Designing a nanobody against a HigA family antidote protein

The target was a HigA family addiction module antidote protein from Paracoccaceae.

Target sequence: MLQTLNSPTITEALDPVHPGEVLAEEFLAPKGLSAAALARHIGVPANRVSEIVAGRRAITGDTALRLAAAFGTSAEFWMGLQMRWELAVAARRGVGEVGPL

Starting nanobody, numbered sequentially along the chain: QVQLVESGGGLVQPGGSLRLSCAASGFTVRLNDMYWVRQAPGKGPEWLSHMDFFSGSIKYTDSVKGRFTISRDNAKNTLYLQMNSLKPDDTAVYYCVADRRFLGRPTYWGQGTQVTVSS

Backbone model:
Amino acid sequence: MLQTLNSPTITEALDPVHPGEVLAEEFLAPKGLSAAALARHIGVPANRVSEIVAGRRAITGDTALRLAAAFGTSAEFWMGLQMRWELAVAARRGVGEVGPL
Amino acid sequence: QVQLVESGGGLVQPGGSLRLSCAASGFTVRLNDMYWVRQAPGKGPEWLSHMDFFSGSIKYTDSVKGRFTISRDNAKNTLYLQMNSLKPDDTAVYYCVADRRFLGRPTYWGQGTQVTVSS
Repeated sequence: MLQTLNSPTITEALDPVHPGEVLAEEFLAPKGLSAAALARHIGVPANRVSEIVAGRRAITGDTALRLAAAFGTSAEFWMGLQMRWELAVAARRGVGEVGPL
Repeated sequence: QVQLVESGGGLVQPGGSLRLSCAASGFTVRLNDMYWVRQAPGKGPEWLSHMDFFSGSIKYTDSVKGRFTISRDNAKNTLYLQMNSLKPDDTAVYYCVADRRFLGRPTYWGQGTQVTVSS
């Protein structure tokens, strides 16, 4: 255990990160790999990967499984990033007044 | 090559302020869990603040809450710790830490910068 933070106070929310930014900056860039090259490797149309990298397309389960295979992650890693993105965007827009039942 | 370089430490009087910087290279600060940790002489490490990549929240330990502020400048790929209302008990070596384990990568520590608060 590297750390323990006692009684943390949430003081601000960070800007959300689209999973495509993680793909581009932490996986593609270090390998010098283009979106097109990745798309060819995982057997999908080139625009699927390029649109994910640009933040215009969601990662689906199919894409998550292919990325997991290519990069040695879990598929859940990619779906978790997508889930966090979608919740963050929805929260910033707000959902109006919804109380508990 | 992953590198974290802290700067901005020094000698300051009680009640004073300092701003620490942590310049990062070889990875993107925005996409990683970032922490500030300090170690006072003869004590174990104290984890002060966490900029949590996955949850999107910023957290502080009680001893610095309200006095210290973690922030970043994504264009400069740099993490900051603004330290206000400094006390002698804040005397320590301060480290920035990048936790990249959820990306399958090791945790990295900077070299540390000394902060000394004395009258």

All structures and effects on binding described here were computed rather than measured.

Under G56W and K59N, predicted binding to the target was about the same. The binder's W56 kept glycine's backbone hydrogen bond with target L14 and added packing against L14, P16, V17, R84 and A88, while N59 gave up lysine's contact with target P8. The two effects may have offset each other, and neither replacement was kept.

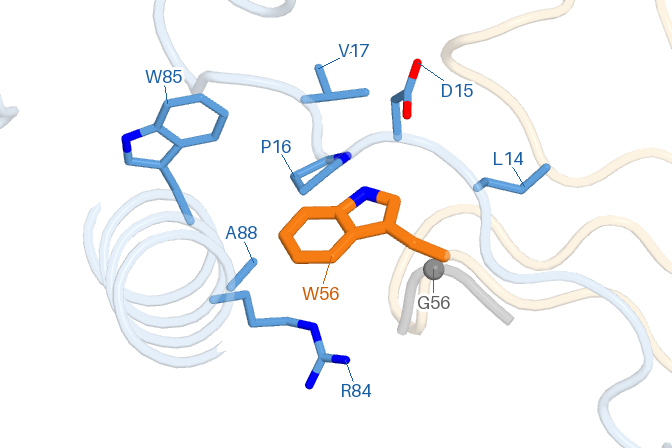
G56W near target L14, P16, V17, R84 and A88, with the old side chain gray, the new one orange and the target residues blue. In every panel, a dashed line is a polar contact in that particular model; the discussion ignores those that don't recur across predictions.

The mutant with D52I and R101N showed reduced predicted binding and was dropped. Binder D52 had only grazed target L14, and R101 had only grazed target L2. Such light contacts did not explain the loss, and the mutant could not be placed reliably on the target.

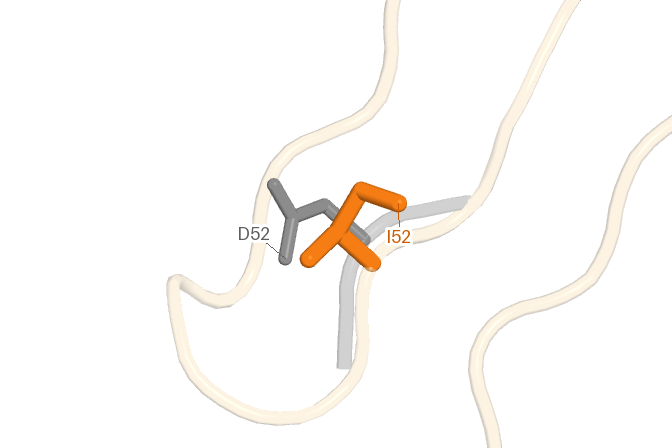
D52I laid onto the pose of the parent sequence, with no target residue close enough to draw.

Together, F102P and G104S made the nanobody bind better in the prediction. In the binder's CDR3 loop, proline packed against target F77 as phenylalanine had. G104 had made no lasting contact, whereas serine hydrogen-bonded to the backbone of target G72, a plausible source of the gain. Elsewhere, binder T28 gained hydrogen bonds to target E26, while R30 lost its hydrogen bond and packing. This mutant became the parent sequence.

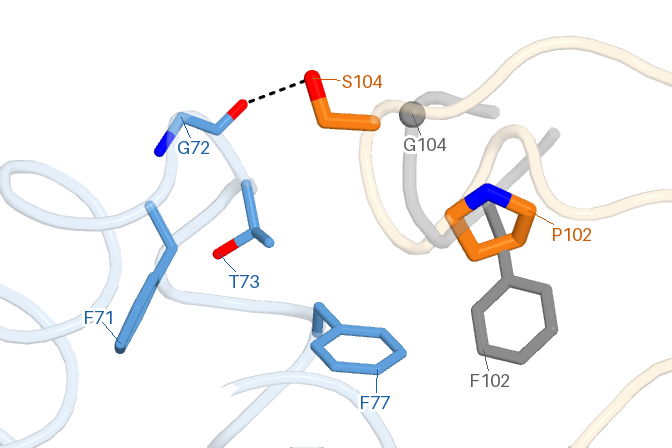
F102P and G104S beside target F71, G72, T73 and F77.

With D52P, K59E, R101F and L103A, computed binding was far worse, and no dependable pose emerged. Binder L103 had rested against target E26, F27 and F77, a partly aromatic patch that alanine was probably too small to cover. K59 had also packed against target P8, and proline could have distorted CDR2, so the cause remained open.

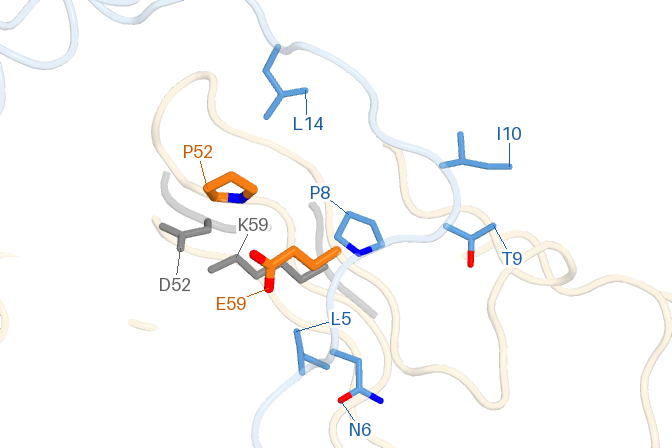
K59E and D52P with target L5, P8, I10 and L14.

The mutant carrying L31Y, N32L, I58D and R101T showed greatly reduced predicted binding, with no clear placement. Binder L31 had sat among target V17, V22, E25 and E26, where tyrosine may have been too bulky. Aspartate at 58 put a negative charge where isoleucine had met the target's acidic E12 and hydrophobic L14, a likely mismatch with both. Binder N32 and R101 had made only faint contacts.

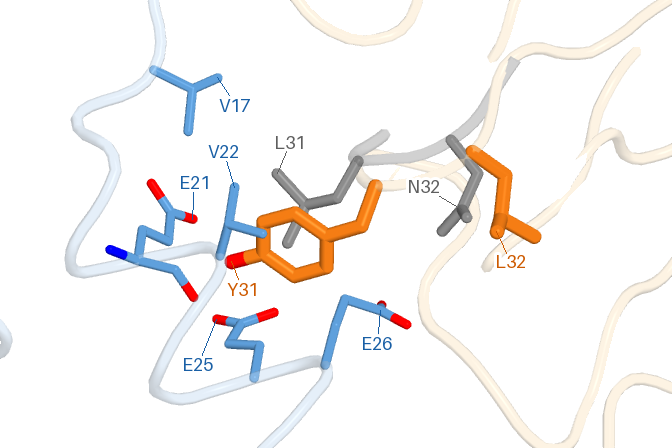
L31Y and N32L laid onto the pose of the parent sequence, near target V17, E21, V22, E25 and E26.

The replacements R30Q, R101E, S104Y and R105L were predicted to make the nanobody bind far worse. Binder R30 had formed a salt bridge with target E21, while S104 and R105 had hydrogen-bonded to the target backbone at G72 and E26. The new pose was uncertain, but removing three arginines and adding a glutamate probably suited this acidic surface poorly.

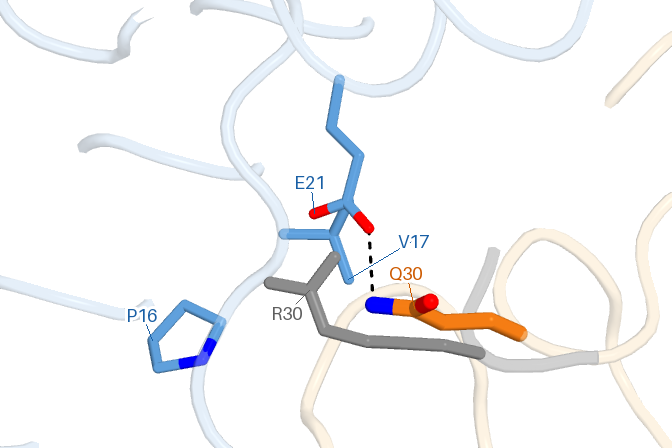
R30Q beside target P16, V17 and E21.

Under T28S, L31I, F54A and I58L, modelled binding was better, and all four entered the parent sequence. Binder I31 kept leucine's contacts with target V17, V22, E25 and E26 and also reached E21. Its neighbor R30 regained a hydrogen bond to the backbone of target P16 and packing against V17 and E21. The other new residues touched the target only lightly, giving up T28's hydrogen bonds to target E25 and E26, F54's contacts with target G80 and R84, and I58's packing against target E12 and L14. A better seated CDR1 may have outweighed those losses, though no single replacement could be credited.

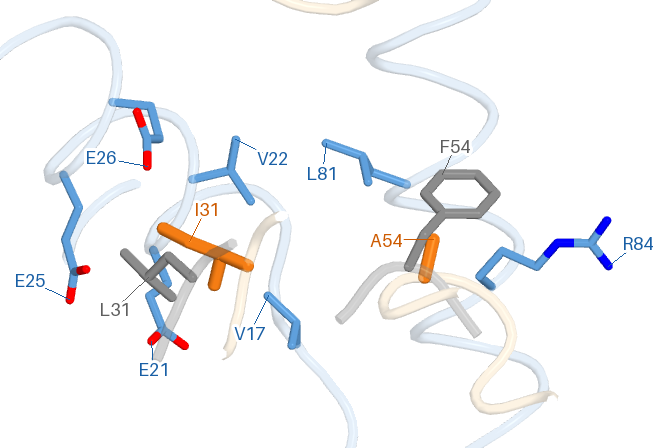
L31I and F54A with target V17, E21, V22, E25, E26, L81 and R84.

The mutant with A54I and R100Y showed much weaker predicted binding and lacked a trustworthy pose. Binder R100 had formed a salt bridge with target E26, which neutral tyrosine could not supply. A54 had only brushed target L81 and R84, and a branched isoleucine may have fitted awkwardly there.

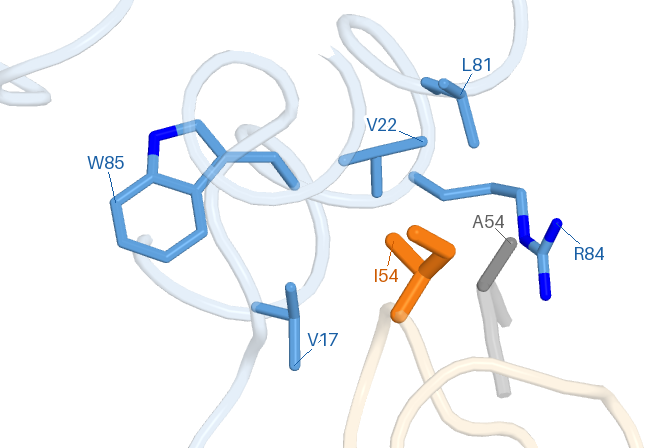
A54I among target V17, V22, L81, R84 and W85.

Combining I31V and A54V made computed binding far worse, again without a reliable pose. Valine shortened the side chain that had nestled among target V17, E21, V22, E25 and E26. Binder position 54 had accommodated both phenylalanine and alanine, so any trouble there more likely came from branching next to the backbone, shared by valine and isoleucine, than from size.

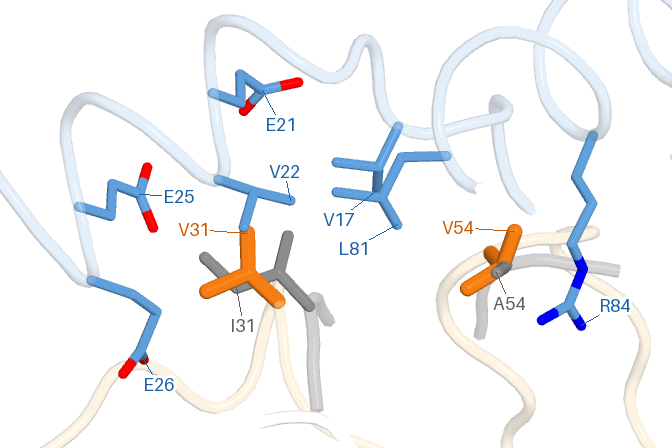
I31V and A54V with target V17, V22, E25, E26, L81 and R84.

With S55E and P106G, predicted binding was far better. Binder S55 had lain against target R84, and glutamate kept that contact while adding a salt bridge. Neither proline nor glycine at 106 made steady contact, although glycine may have let CDR3 relax. The pose shifted, and binder S28 gained a hydrogen bond to target E25. The new charge pair was an appealing explanation, but it was never tested alone. Both replacements joined the parent sequence.

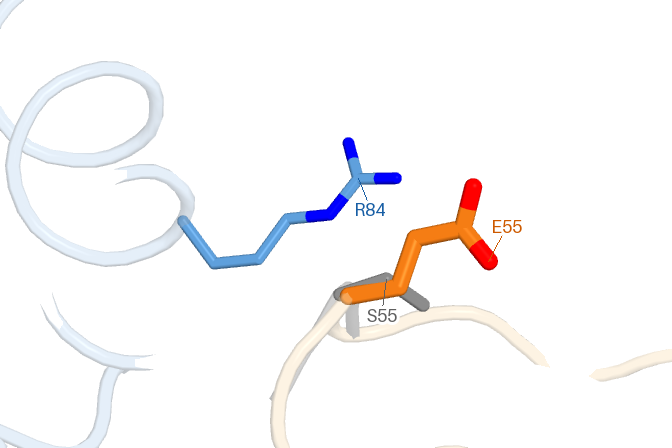
S55E beside target R84.

The mutant with I31L and S57T showed essentially unchanged predicted binding and was not kept. Leucine at 31 met the same target residues as isoleucine, and T57 stayed at the fringe near target L14. In a shifted pose, binder S104 gained packing against target G72 and T73, while R105 lost its salt bridge to target E26. These and other exchanges appeared to balance out.

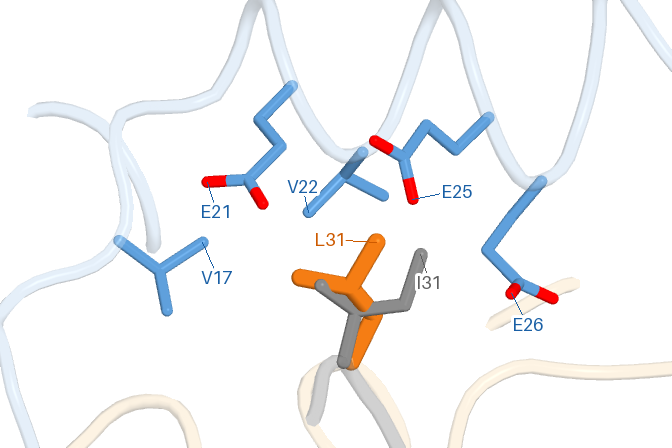
I31L among target V17, E21, V22, E25 and E26.

M51I and L58F together made the nanobody bind far worse in the prediction. Binder M51 and L58 had both packed against target L14. Isoleucine at 51 hardly reached it, while phenylalanine at 58 contacted target E12 and L14, and the pose moved. The longer, flexible methionine may have been needed to reach this leucine, or the ring may have pushed the binder out of position.

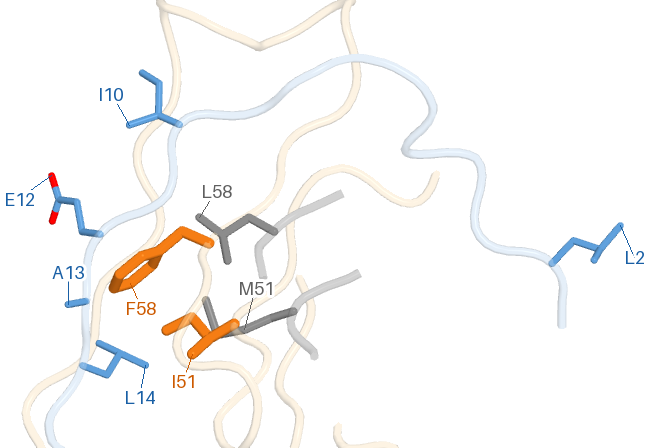
L58F and M51I near target L2, I10, E12, A13 and L14.

Under F27Y and L58F, computed binding was far worse, and the complex could not be modelled with confidence. The binder's F27 had only skimmed target E26, whereas L58 had packed against target L14. A second large loss involving L58F suggested that the ring fitted poorly there, although it was not tried alone.

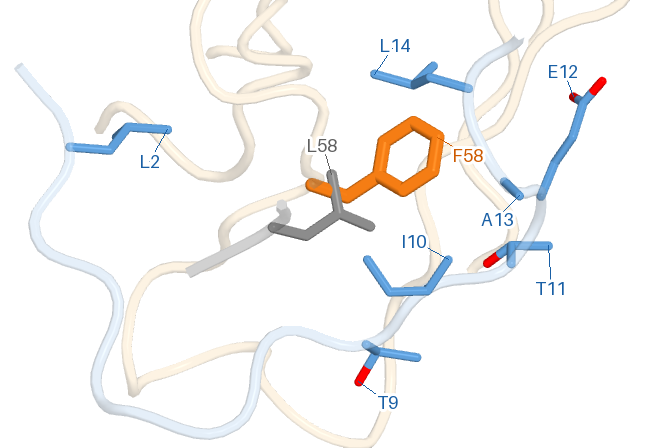
L58F near target I10, T11, E12, A13 and L14.

The mutant with S57T and R105F showed reduced predicted binding. Binder R105 had held target E26 through both a salt bridge and a hydrogen bond to its backbone, and phenylalanine made no lasting contact. The pose shifted, and binder S28 lost its hydrogen bond to target E25. Since the peripheral S57T had already appeared in a neutral mutant, losing the arginine was the likelier cause.

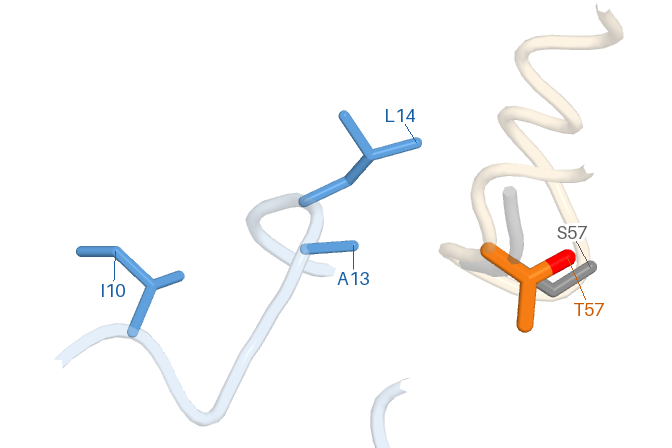
S57T beside target I10, A13 and L14.

The replacements R30W and D52Y were predicted to make the nanobody bind far worse, leaving its placement uncertain. Binder R30 had combined a salt bridge to target E21, a hydrogen bond to the P16 backbone and packing against V17 and E21. Tryptophan offered bulk but no charge. Tyrosine may also have crowded CDR2, where D52 had scarcely touched target L14.

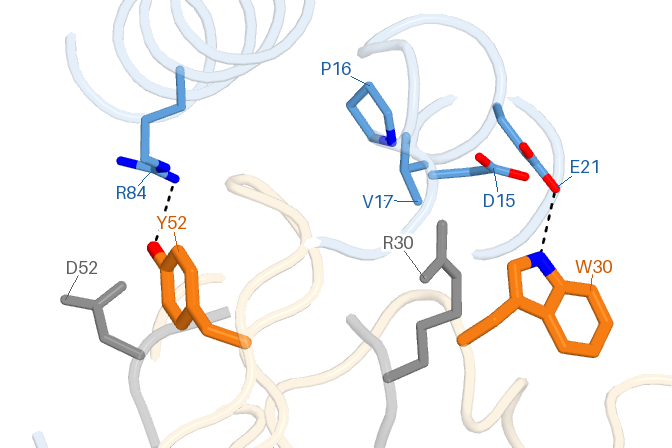
R30W and D52Y with target D15, P16, V17, E21 and R84.

With I31L, L58I, R100G and P102F, modelled binding was far worse. Three replacements restored starting residues, and all three still packed against the target, with I58 adding a backbone hydrogen bond to target T11. Glycine at 100, however, erased the salt bridge to target E26. Although the shifted pose gained contacts elsewhere, binder S28 and N32 lost their hydrogen bonds to target E25 and E26. A looser hold on these glutamates seemed the best explanation.

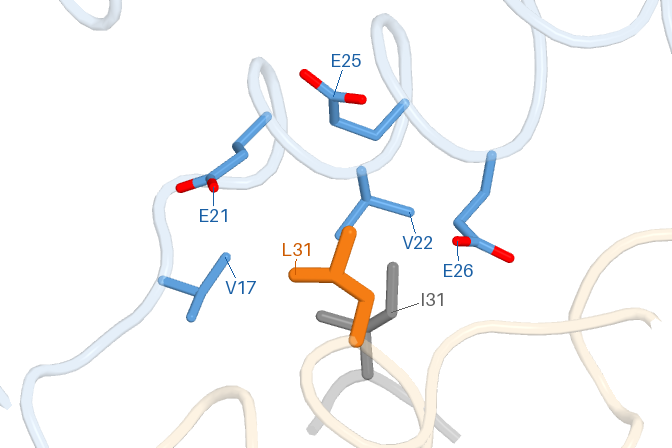
I31L with target V17, E21, V22, E25 and E26.

The mutant with S57K and P102Y showed sharply reduced predicted binding. Binder K57 only brushed target L14, and Y102 still lay against target F77. However, the hydrogen bonds from binder S104 to target G72 and from binder S28 to target E25 disappeared. Tyrosine may have reshaped the tip of CDR3, though a contribution from lysine could not be excluded.

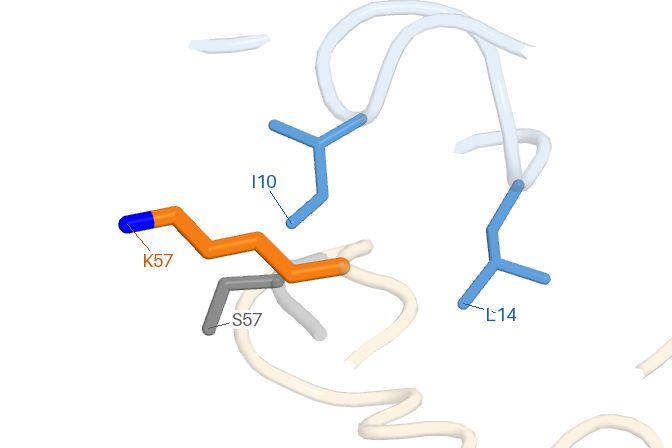
S57K beside target I10 and L14.

The best design overall was the parent sequence reached with S55E and P106G, which also carried T28S, L31I, F54A, I58L, F102P and G104S. It was predicted to bind far better than the starting nanobody, with a confidently modelled interface.

Final nanobody: QVQLVESGGGLVQPGGSLRLSCAASGFSVRINDMYWVRQAPGKGPEWLSHMDFAEGSLKYTDSVKGRFTISRDNAKNTLYLQMNSLKPDDTAVYYCVADRRPLSRGTYWGQGTQVTVSS

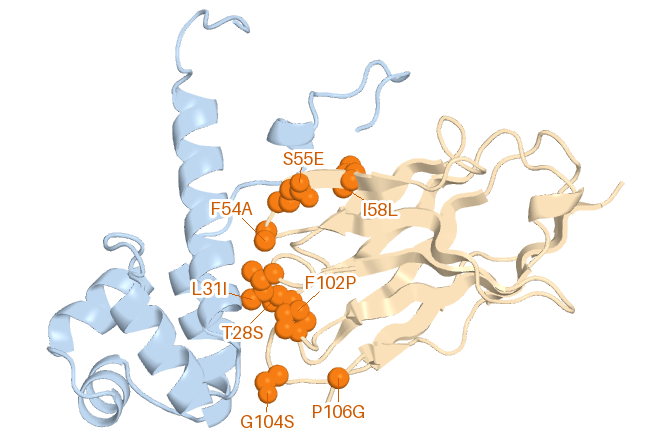
The final complex, with the target pale blue, the binder pale orange and the side chains that differ from the start as orange spheres.

The predictions favored a binder that met the target's acidic helix with positive charges and hydrogen bond donors. Binder R30 paired with target E21, R100 and R105 paired with target E26, and the small polar S28 and N32 bonded to target E25 and E26. The charges were reversed at target R84, which paired with binder E55.

The favored packing came from isoleucine or leucine at binder position 31 against target V17 and V22, F53 against target V17, V22 and L81, and the aliphatic M51 and L58 against target L14. In CDR3, P102 and L103 covered target F77, while the small S104 reached the backbone of target G72.

The predictions disfavored mutants that removed the interface arginines, shortened binder residues 31 or 103, put valine or isoleucine at 54, or placed an aromatic or acidic side chain at 58. Every mutant that replaced binder D52 or R101 also fared worse, despite their slight contacts. Because the replacements always came in groups, these preferences remained inferences about the individual positions.